Interviewer: This site mixes oily side chains with polar groups and exposed backbone. How does a small helical binder cover the former without stranding the latter away from water? The target is a RimI-like acetylase from Prolixibacter.

Target sequence: MSQIIQCNLTTHSHQLAFIDLLNHYISDDMGGGETLSRSKAEELYEQLNNQPNFRAFFVLYEGEVAGMITTFKNISTFQVRPLINIHDVIVKKNYRNKGLGHKLVGYVLELARNENCCRVNLEVREDNHRAMEVYRDFDFGPTNPRMVFWERILDESEERVKSAATEEDLSND

Starting binder: DDFDFDRDGDDIEDAIARVEFALQMLAEFLEYYFNNPGDGVTFEDIQRMADDFLDDVTEFLRLFR

Designer: Replacements in the binder let us examine that, each candidate being built on and compared with the current lead. All structures and binding changes here come from computation, not measurement.

Interviewer: We begin in the binder's first helix, with Asp14 to Gln. The aspartate has no steady target contact.

Designer: That is predicted to boost binding, and becomes the current lead. Gln14 hydrogen-bonds to the backbone of target Ile4, probably because it reaches farther and its amide can donate a hydrogen bond.

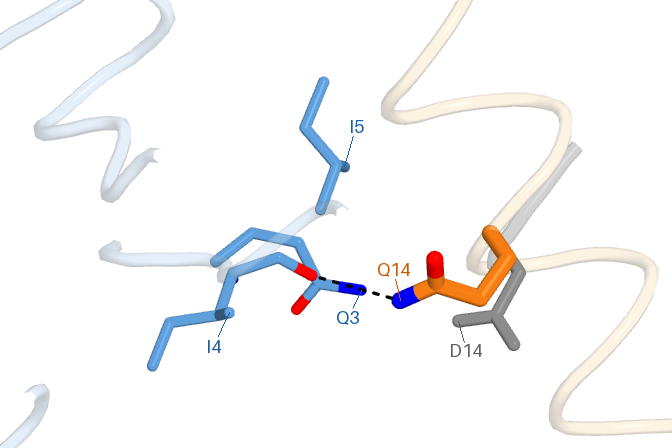
Asp14 to Gln near target Gln3, Ile4 and Ile5, with the old side chain gray, the new one orange and target residues blue. Only one of the repeated predictions is pictured each time, with dashes for its possible hydrogen bonds; the text counts only contacts that most of the models share.

Interviewer: What about Glu13 to Arg, Glu20 to Gln, Phe29 to Tyr and, in the second helix, Arg48 to Leu? The glutamates graze target Gln3 and Gly63, Phe29 rests on target Leu16, and Arg48 packs and hydrogen-bonds with target His12.

Designer: Together they boost predicted binding, so all four stay. Gln20 settles against target Gly63, Tyr29 and Leu48 keep the old packing, and Arg13 has no steady partner. None can be credited individually.

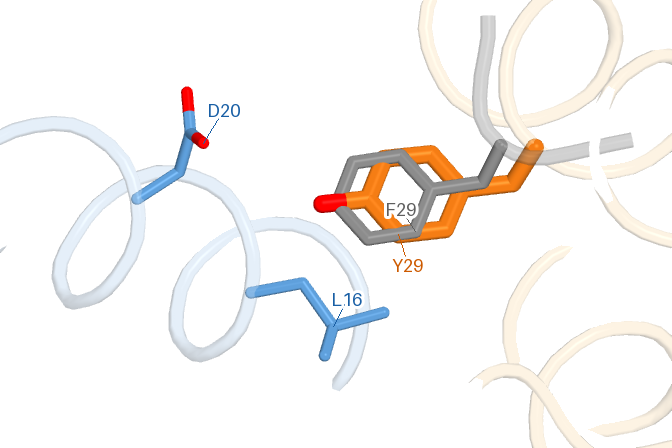
Phe29 to Tyr beside target Leu16 and Asp20.

Interviewer: And Met25 to Leu with Leu48 to Gln? Met25 spans target Ser13, Leu16, Ala17 and Val65, while Leu48 lies on target His12.

Designer: The pair is predicted to diminish binding and is dropped. Gln48 keeps its partner, but Leu25 misses target Leu16, and Gln14 loses its backbone bond. Methionine's flexible reach may suit this patch better.

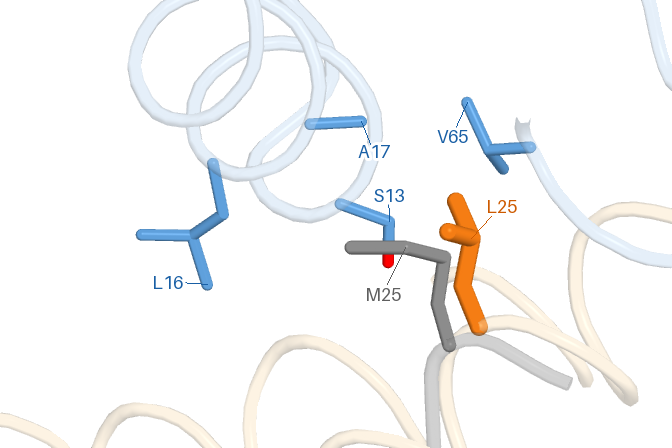
Met25 to Leu among target Ser13, Leu16, Ala17 and Val65.

Interviewer: Take Ala17 to Met, Gln20 to Ser, Gln24 to Glu and Leu48 to Arg. The originals contact target Gln3, Gly63, Glu64 and His12, respectively.

Designer: Predicted binding diminishes. Met17 keeps its contact and Arg48 adds a hydrogen bond, but Ser20 loses touch and Glu24 leaves target Glu64, perhaps through charge repulsion.

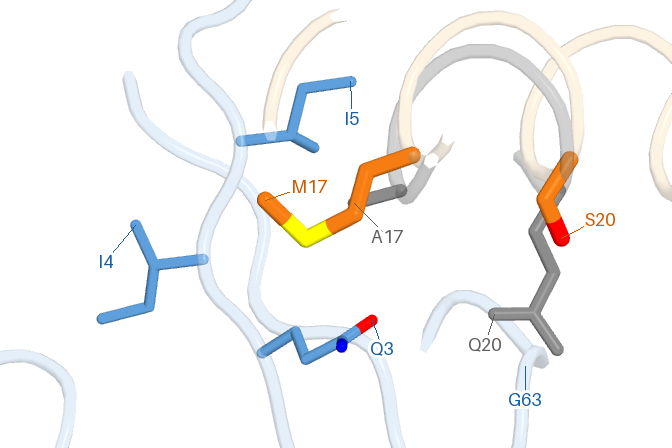
Ala17 to Met and Gln20 to Ser, with target Gln3, Ile4, Ile5 and Gly63.

Interviewer: Suppose we combine Ala17 to Ser, Tyr29 to Trp, Met49 to Arg and Asp52 to Pro. Ala17 meets target Gln3, the next two touch target Leu16, and Asp52 hydrogen-bonds to the backbone of target His12 and Ser13.

Designer: This is predicted to diminish binding sharply, and no reliable bound arrangement emerges. Proline is one suspect, since it disrupts helices and cannot supply aspartate's bonds.

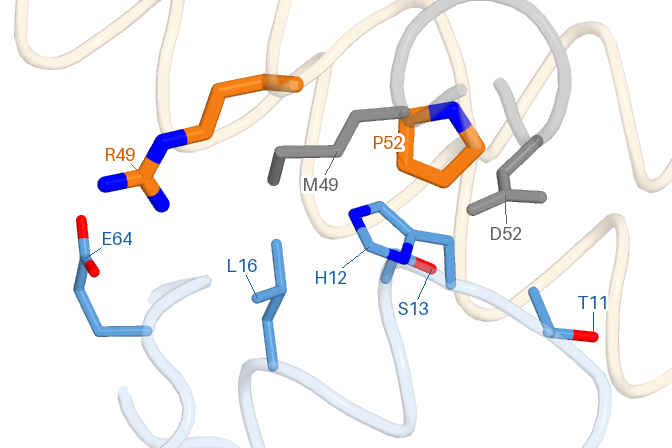
Asp52 to Pro and Met49 to Arg near target Thr11, His12, Ser13 and Leu16.

Interviewer: How about Phe21 to Leu with Met49 to Ile? Phe21 sits among target Ile5, Ser13, His14, Ala17, Phe58, Leu60 and Val65. Met49 touches target Leu16.

Designer: A predicted boost makes this the current lead. Leu21 keeps all those neighbors except Leu60, Ile49 adds target His12, and Gln24 gains a bond to the backbone of target Val65. The helices may seat better, though either replacement could be responsible.

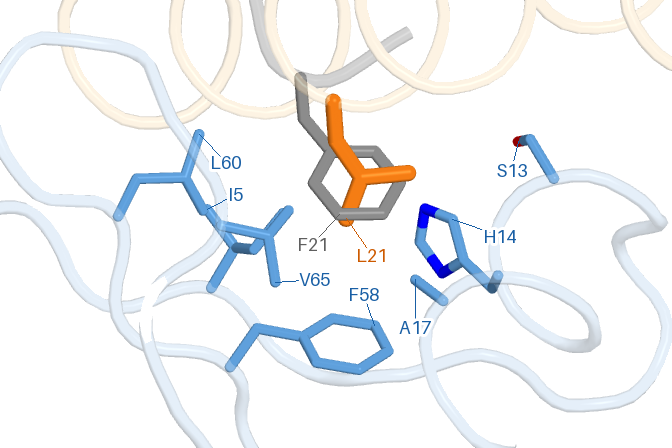
Phe21 to Leu amid target Ile5, His14, Ala17, Phe58, Leu60 and Val65.

Interviewer: What happens with Leu21 to Asn alone, in that same pocket?

Designer: Binding is predicted to diminish greatly. Asn21 gives up leucine's contacts, instead touching target Leu60 and bonding to the backbone of target Gly63. Their sizes are similar, so polarity is the likely problem: an amide is costly to bury among oily groups.

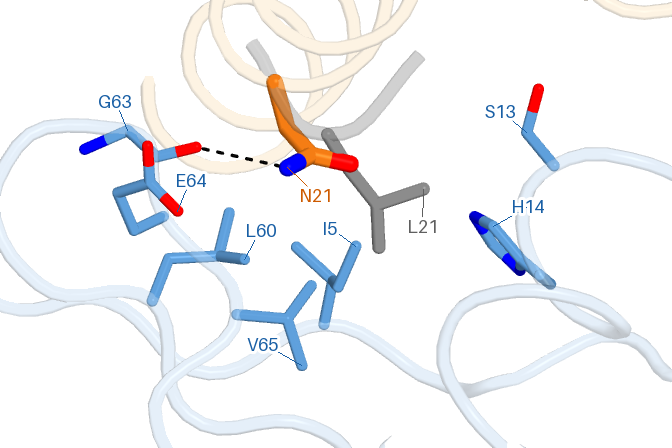
Leu21 to Asn, with target Ile5, His14, Leu60, Gly63 and Val65.

Interviewer: Consider Arg7 to Pro, Arg18 to Asn, Ala22 to Ser and Gly40 to Thr. Arg7 has no steady partner, Arg18 leans on target Ile5, Ala22 brushes target Ser13, and the loop backbone at Gly40 bonds to target Arg38.

Designer: They diminish predicted binding. Asn18 trades its packing for a hydrogen bond to target His14, and Gln14 loses its backbone bond. A looser hold on the target's strand may contribute, as the other replacements leave their contacts unchanged.

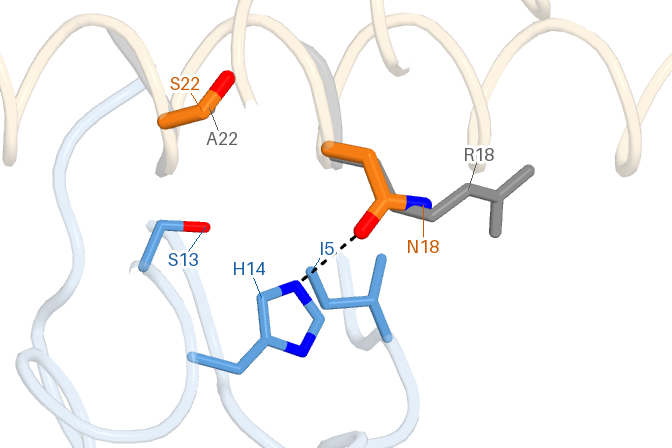
Arg18 to Asn and Ala22 to Ser near target Ile5, Ser13 and His14.

Interviewer: And Asp10 to Pro with Ala22 to Gln? They only skim target Gln3 and Ser13, respectively.

Designer: Here predicted binding diminishes steeply. Gln22 bonds to target Ser13, but Leu21 slips off target Ser13, His14 and Ala17. Glutamine may wedge the surfaces apart, or Pro10, which has no steady contact, may distort the helix.

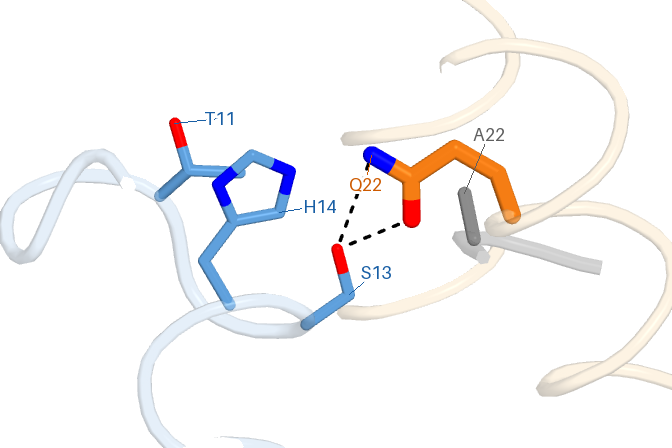
Ala22 to Gln beside target Thr11, Ser13 and His14.

Interviewer: What of Asp11 to Glu and Asn35 to Glu, where neither original steadily touches the target?

Designer: Predicted binding is about the same, and the current lead stands. Neither glutamate finds a partner, so both probably face water.

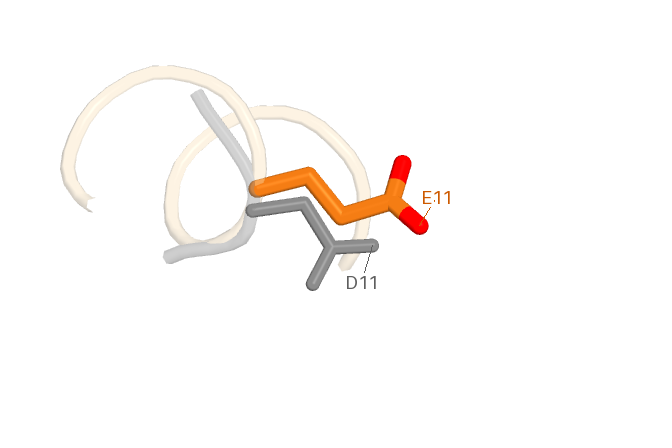
Asp11 to Glu, with no target residue close enough to draw.

Interviewer: Then Asp45 to Tyr with Asp52 to Glu? Asp45 forms a salt bridge with target Arg38, and Asp52 grips target Thr11, His12 and Ser13.

Designer: These are predicted to diminish binding. Glu52 retains the backbone bonds, while Tyr45 swaps the salt bridge for a bond to target Glu42. Gly40 also lets go of target Arg38, and Tyr29 loses a bond to target Asp20, so added bulk may unsettle this flank.

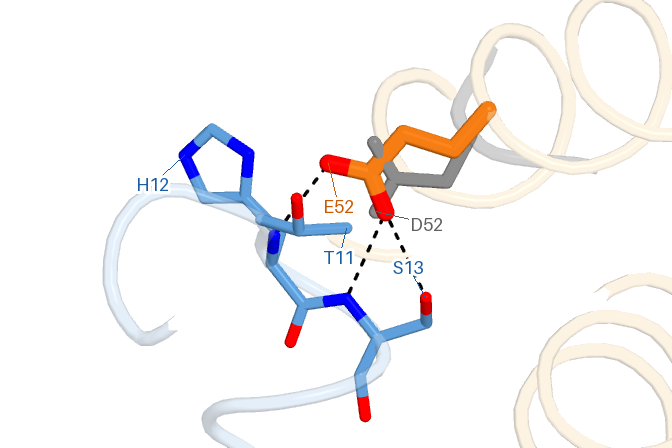
Asp52 to Glu against target Thr11, His12 and Ser13.

Interviewer: What does Ala22 to Ser do by itself, at that light contact with target Ser13?

Designer: It leaves predicted binding essentially unchanged and is not adopted. Ser22 makes the same glancing contact, so a small side chain seems to fit. The earlier loss involving this replacement probably came from its companions.

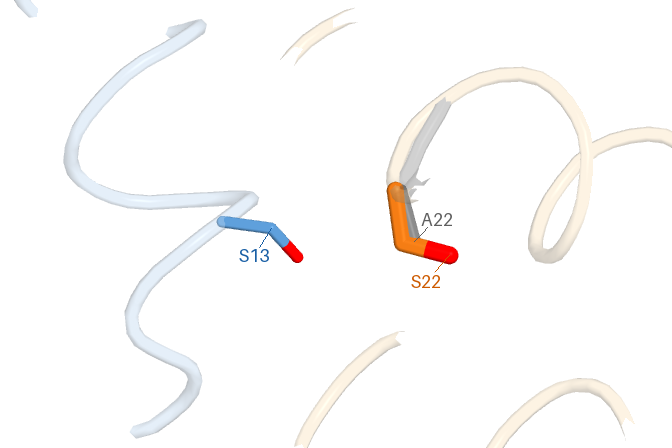
Ala22 to Ser next to target Ser13.

Interviewer: Take Arg18 to Val, Leu21 to Lys, Gln24 to Trp and Leu48 to Lys. The originals engage the target at Ile5, the oily pocket, Glu64 and Val65, and His12, respectively.

Designer: Predicted binding diminishes drastically, with no dependable placement of the binder. Burying a charge at position 21 is a plausible cause, given the asparagine result, but it is not isolated.

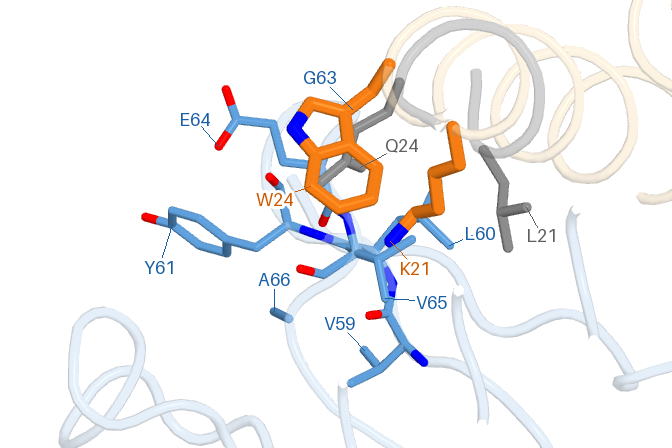
Leu21 to Lys and Gln24 to Trp, overlaid on the current lead's pose, near target Leu60, Gly63, Glu64 and Val65.

Interviewer: And Arg18 to His, Ala22 to Met, Leu48 to Phe and Ile49 to Phe? Arg18 touches target Ile5, Ala22 grazes target Ser13, and the others share target His12, with Ile49 also on target Leu16.

Designer: The set is predicted to diminish binding severely. Without a trustworthy complex, I can only suggest that the added bulk crowds the target's helix.

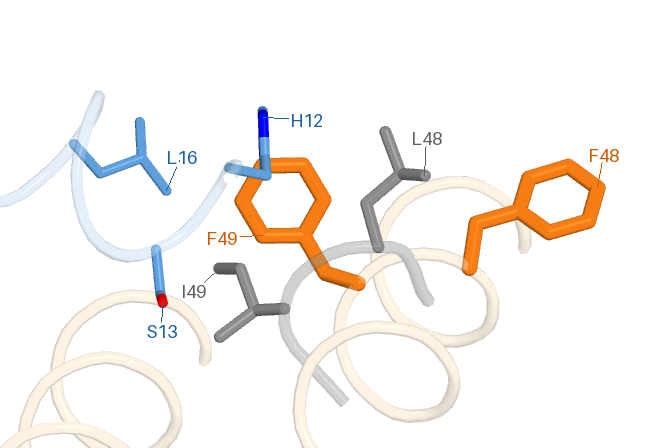
Ile49 to Phe and Leu48 to Phe, overlaid on the current lead's pose, by target His12, Ser13 and Leu16.

Interviewer: How does Ala17 to Phe fare alone? The alanine nestles against target Gln3.

Designer: It greatly diminishes predicted binding. Phe17 adds contact with target Ile5, but Arg18 loses that residue and Gln20 leaves target Gly63. The ring probably props the helix away from the surface.

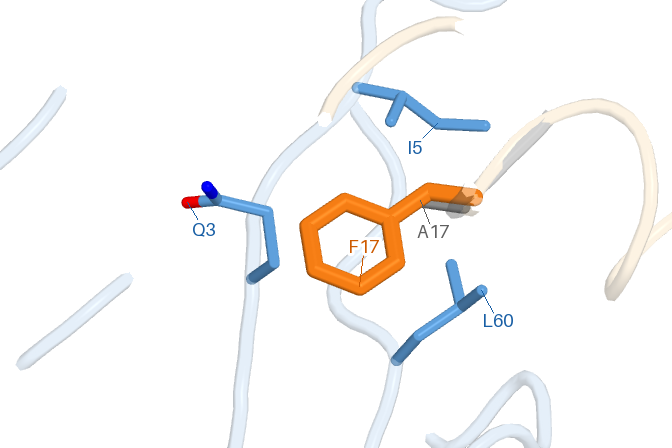
Ala17 to Phe near target Gln3, Ile5 and Leu60.

Interviewer: Consider Asp10 to Asn, Ala17 to Leu, Gln24 to Met and Asp52 to Gly. The first two touch target Gln3, Asp10 only faintly, while Gln24 and Asp52 both bond to target backbone.

Designer: Binding is predicted to diminish substantially. Leu17 reaches target Ile5, Met24 shifts to target Gly63, and neither Asn10 nor Gly52 holds a contact. Losing both backbone anchors probably matters, as might crowding at position 17.

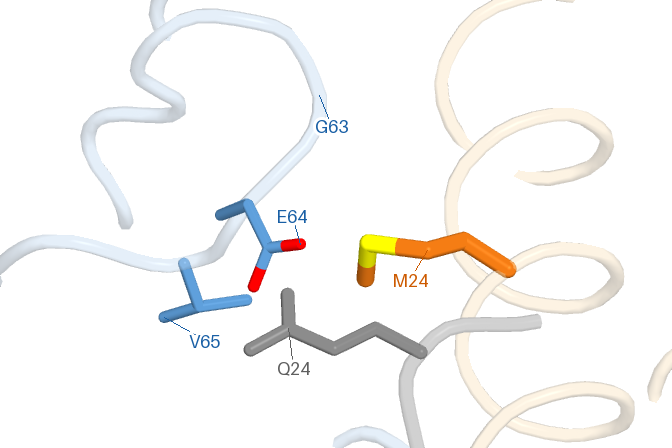
Gln24 to Met beside target Gly63, Glu64 and Val65.

Interviewer: What about Gln14 to Asn with Leu48 to Ile? Gln14 bonds to target Ile4 and packs against target Ile5, while Leu48 covers target His12.

Designer: That diminishes predicted binding. Ile48 keeps its contact, but Asn14 merely brushes the strand. Like the original aspartate, it seems too short for the backbone bond.

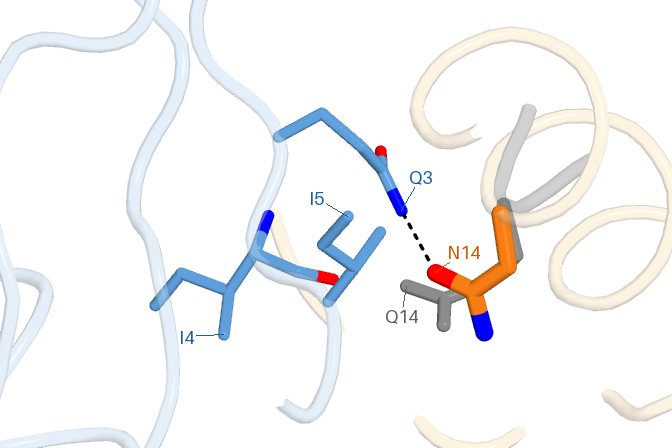
Gln14 to Asn alongside target Gln3, Ile4 and Ile5.

Interviewer: And Arg13 to Ala with Asp45 to Ser? Arg13 skims target Gln3, and Asp45 pairs with target Arg38.

Designer: Predicted binding holds roughly steady, so the current lead remains. Ala13 still skims its neighbor, and Ser45 bonds to target His12. The salt bridge appears dispensable, perhaps because this bond compensates.

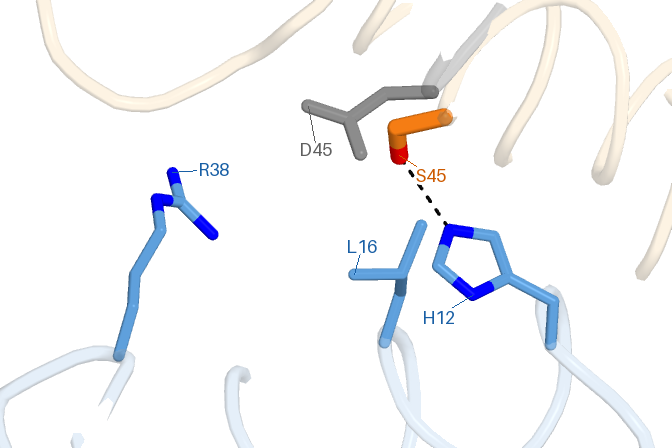
Asp45 to Ser, with target His12, Leu16 and Arg38.

Interviewer: Suppose we make Arg13 to Tyr, Tyr29 to Phe, Asp45 to Lys and Leu48 to Val. The originals graze target Gln3, engage target Leu16 and Asp20, pair with target Arg38, and cover target His12, respectively.

Designer: They are predicted to diminish binding strongly. The binder shifts, Phe29 cannot bond to target Asp20, and Gly40 releases target Arg38. Repulsion between Lys45 and that arginine may contribute.

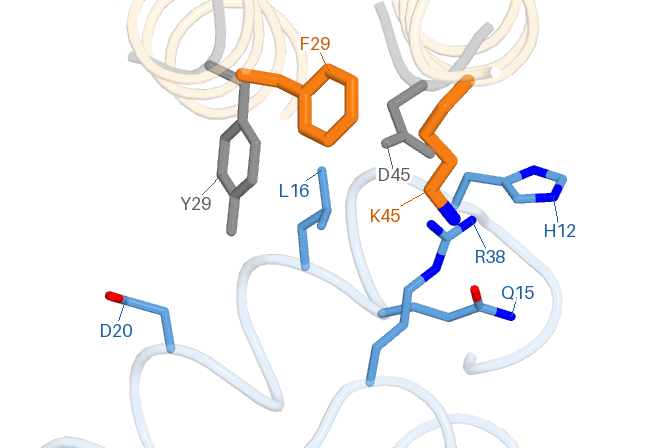
Tyr29 to Phe and Asp45 to Lys near target His12, Leu16, Asp20 and Arg38.

Interviewer: Which design comes out best overall?

Designer: The one carrying Arg13, Gln14, Gln20, Leu21, Tyr29, Leu48 and Ile49. It has a confidently modelled interface and is predicted to bind far better than the start.

Final binder: DDFDFDRDGDDIRQAIARVQLALQMLAEYLEYYFNNPGDGVTFEDIQLIADDFLDDVTEFLRLFR

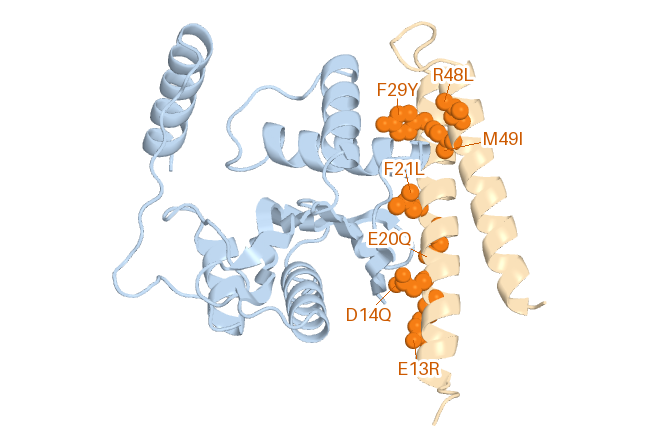
The final complex, with the target pale blue, the binder pale orange and side chains differing from the start as orange spheres.

Interviewer: So what does this target want from a binder?

Designer: The predictions favor a nonpolar center, with binder Leu21 in the pocket around target Ile5, Phe58 and Val65. Beside it, binder Met25, Tyr29, Leu48 and Ile49 cover the target helix bearing His12 and Leu16, though none is tested alone.

Around that center, they favor polar groups that reach target backbone: most clearly binder Gln14 at target Ile4, and more tentatively binder Gln24 at target Val65 and binder Asp52 at target His12 and Ser13. Binder position 45 appears to accept aspartate or serine.

They argue against polarity at binder position 21, bulk at 17 and probably 22, shortening at 14, and possibly helix prolines or positive charge facing target Arg38. A new contact seems to offer little if it displaces the surrounding packing.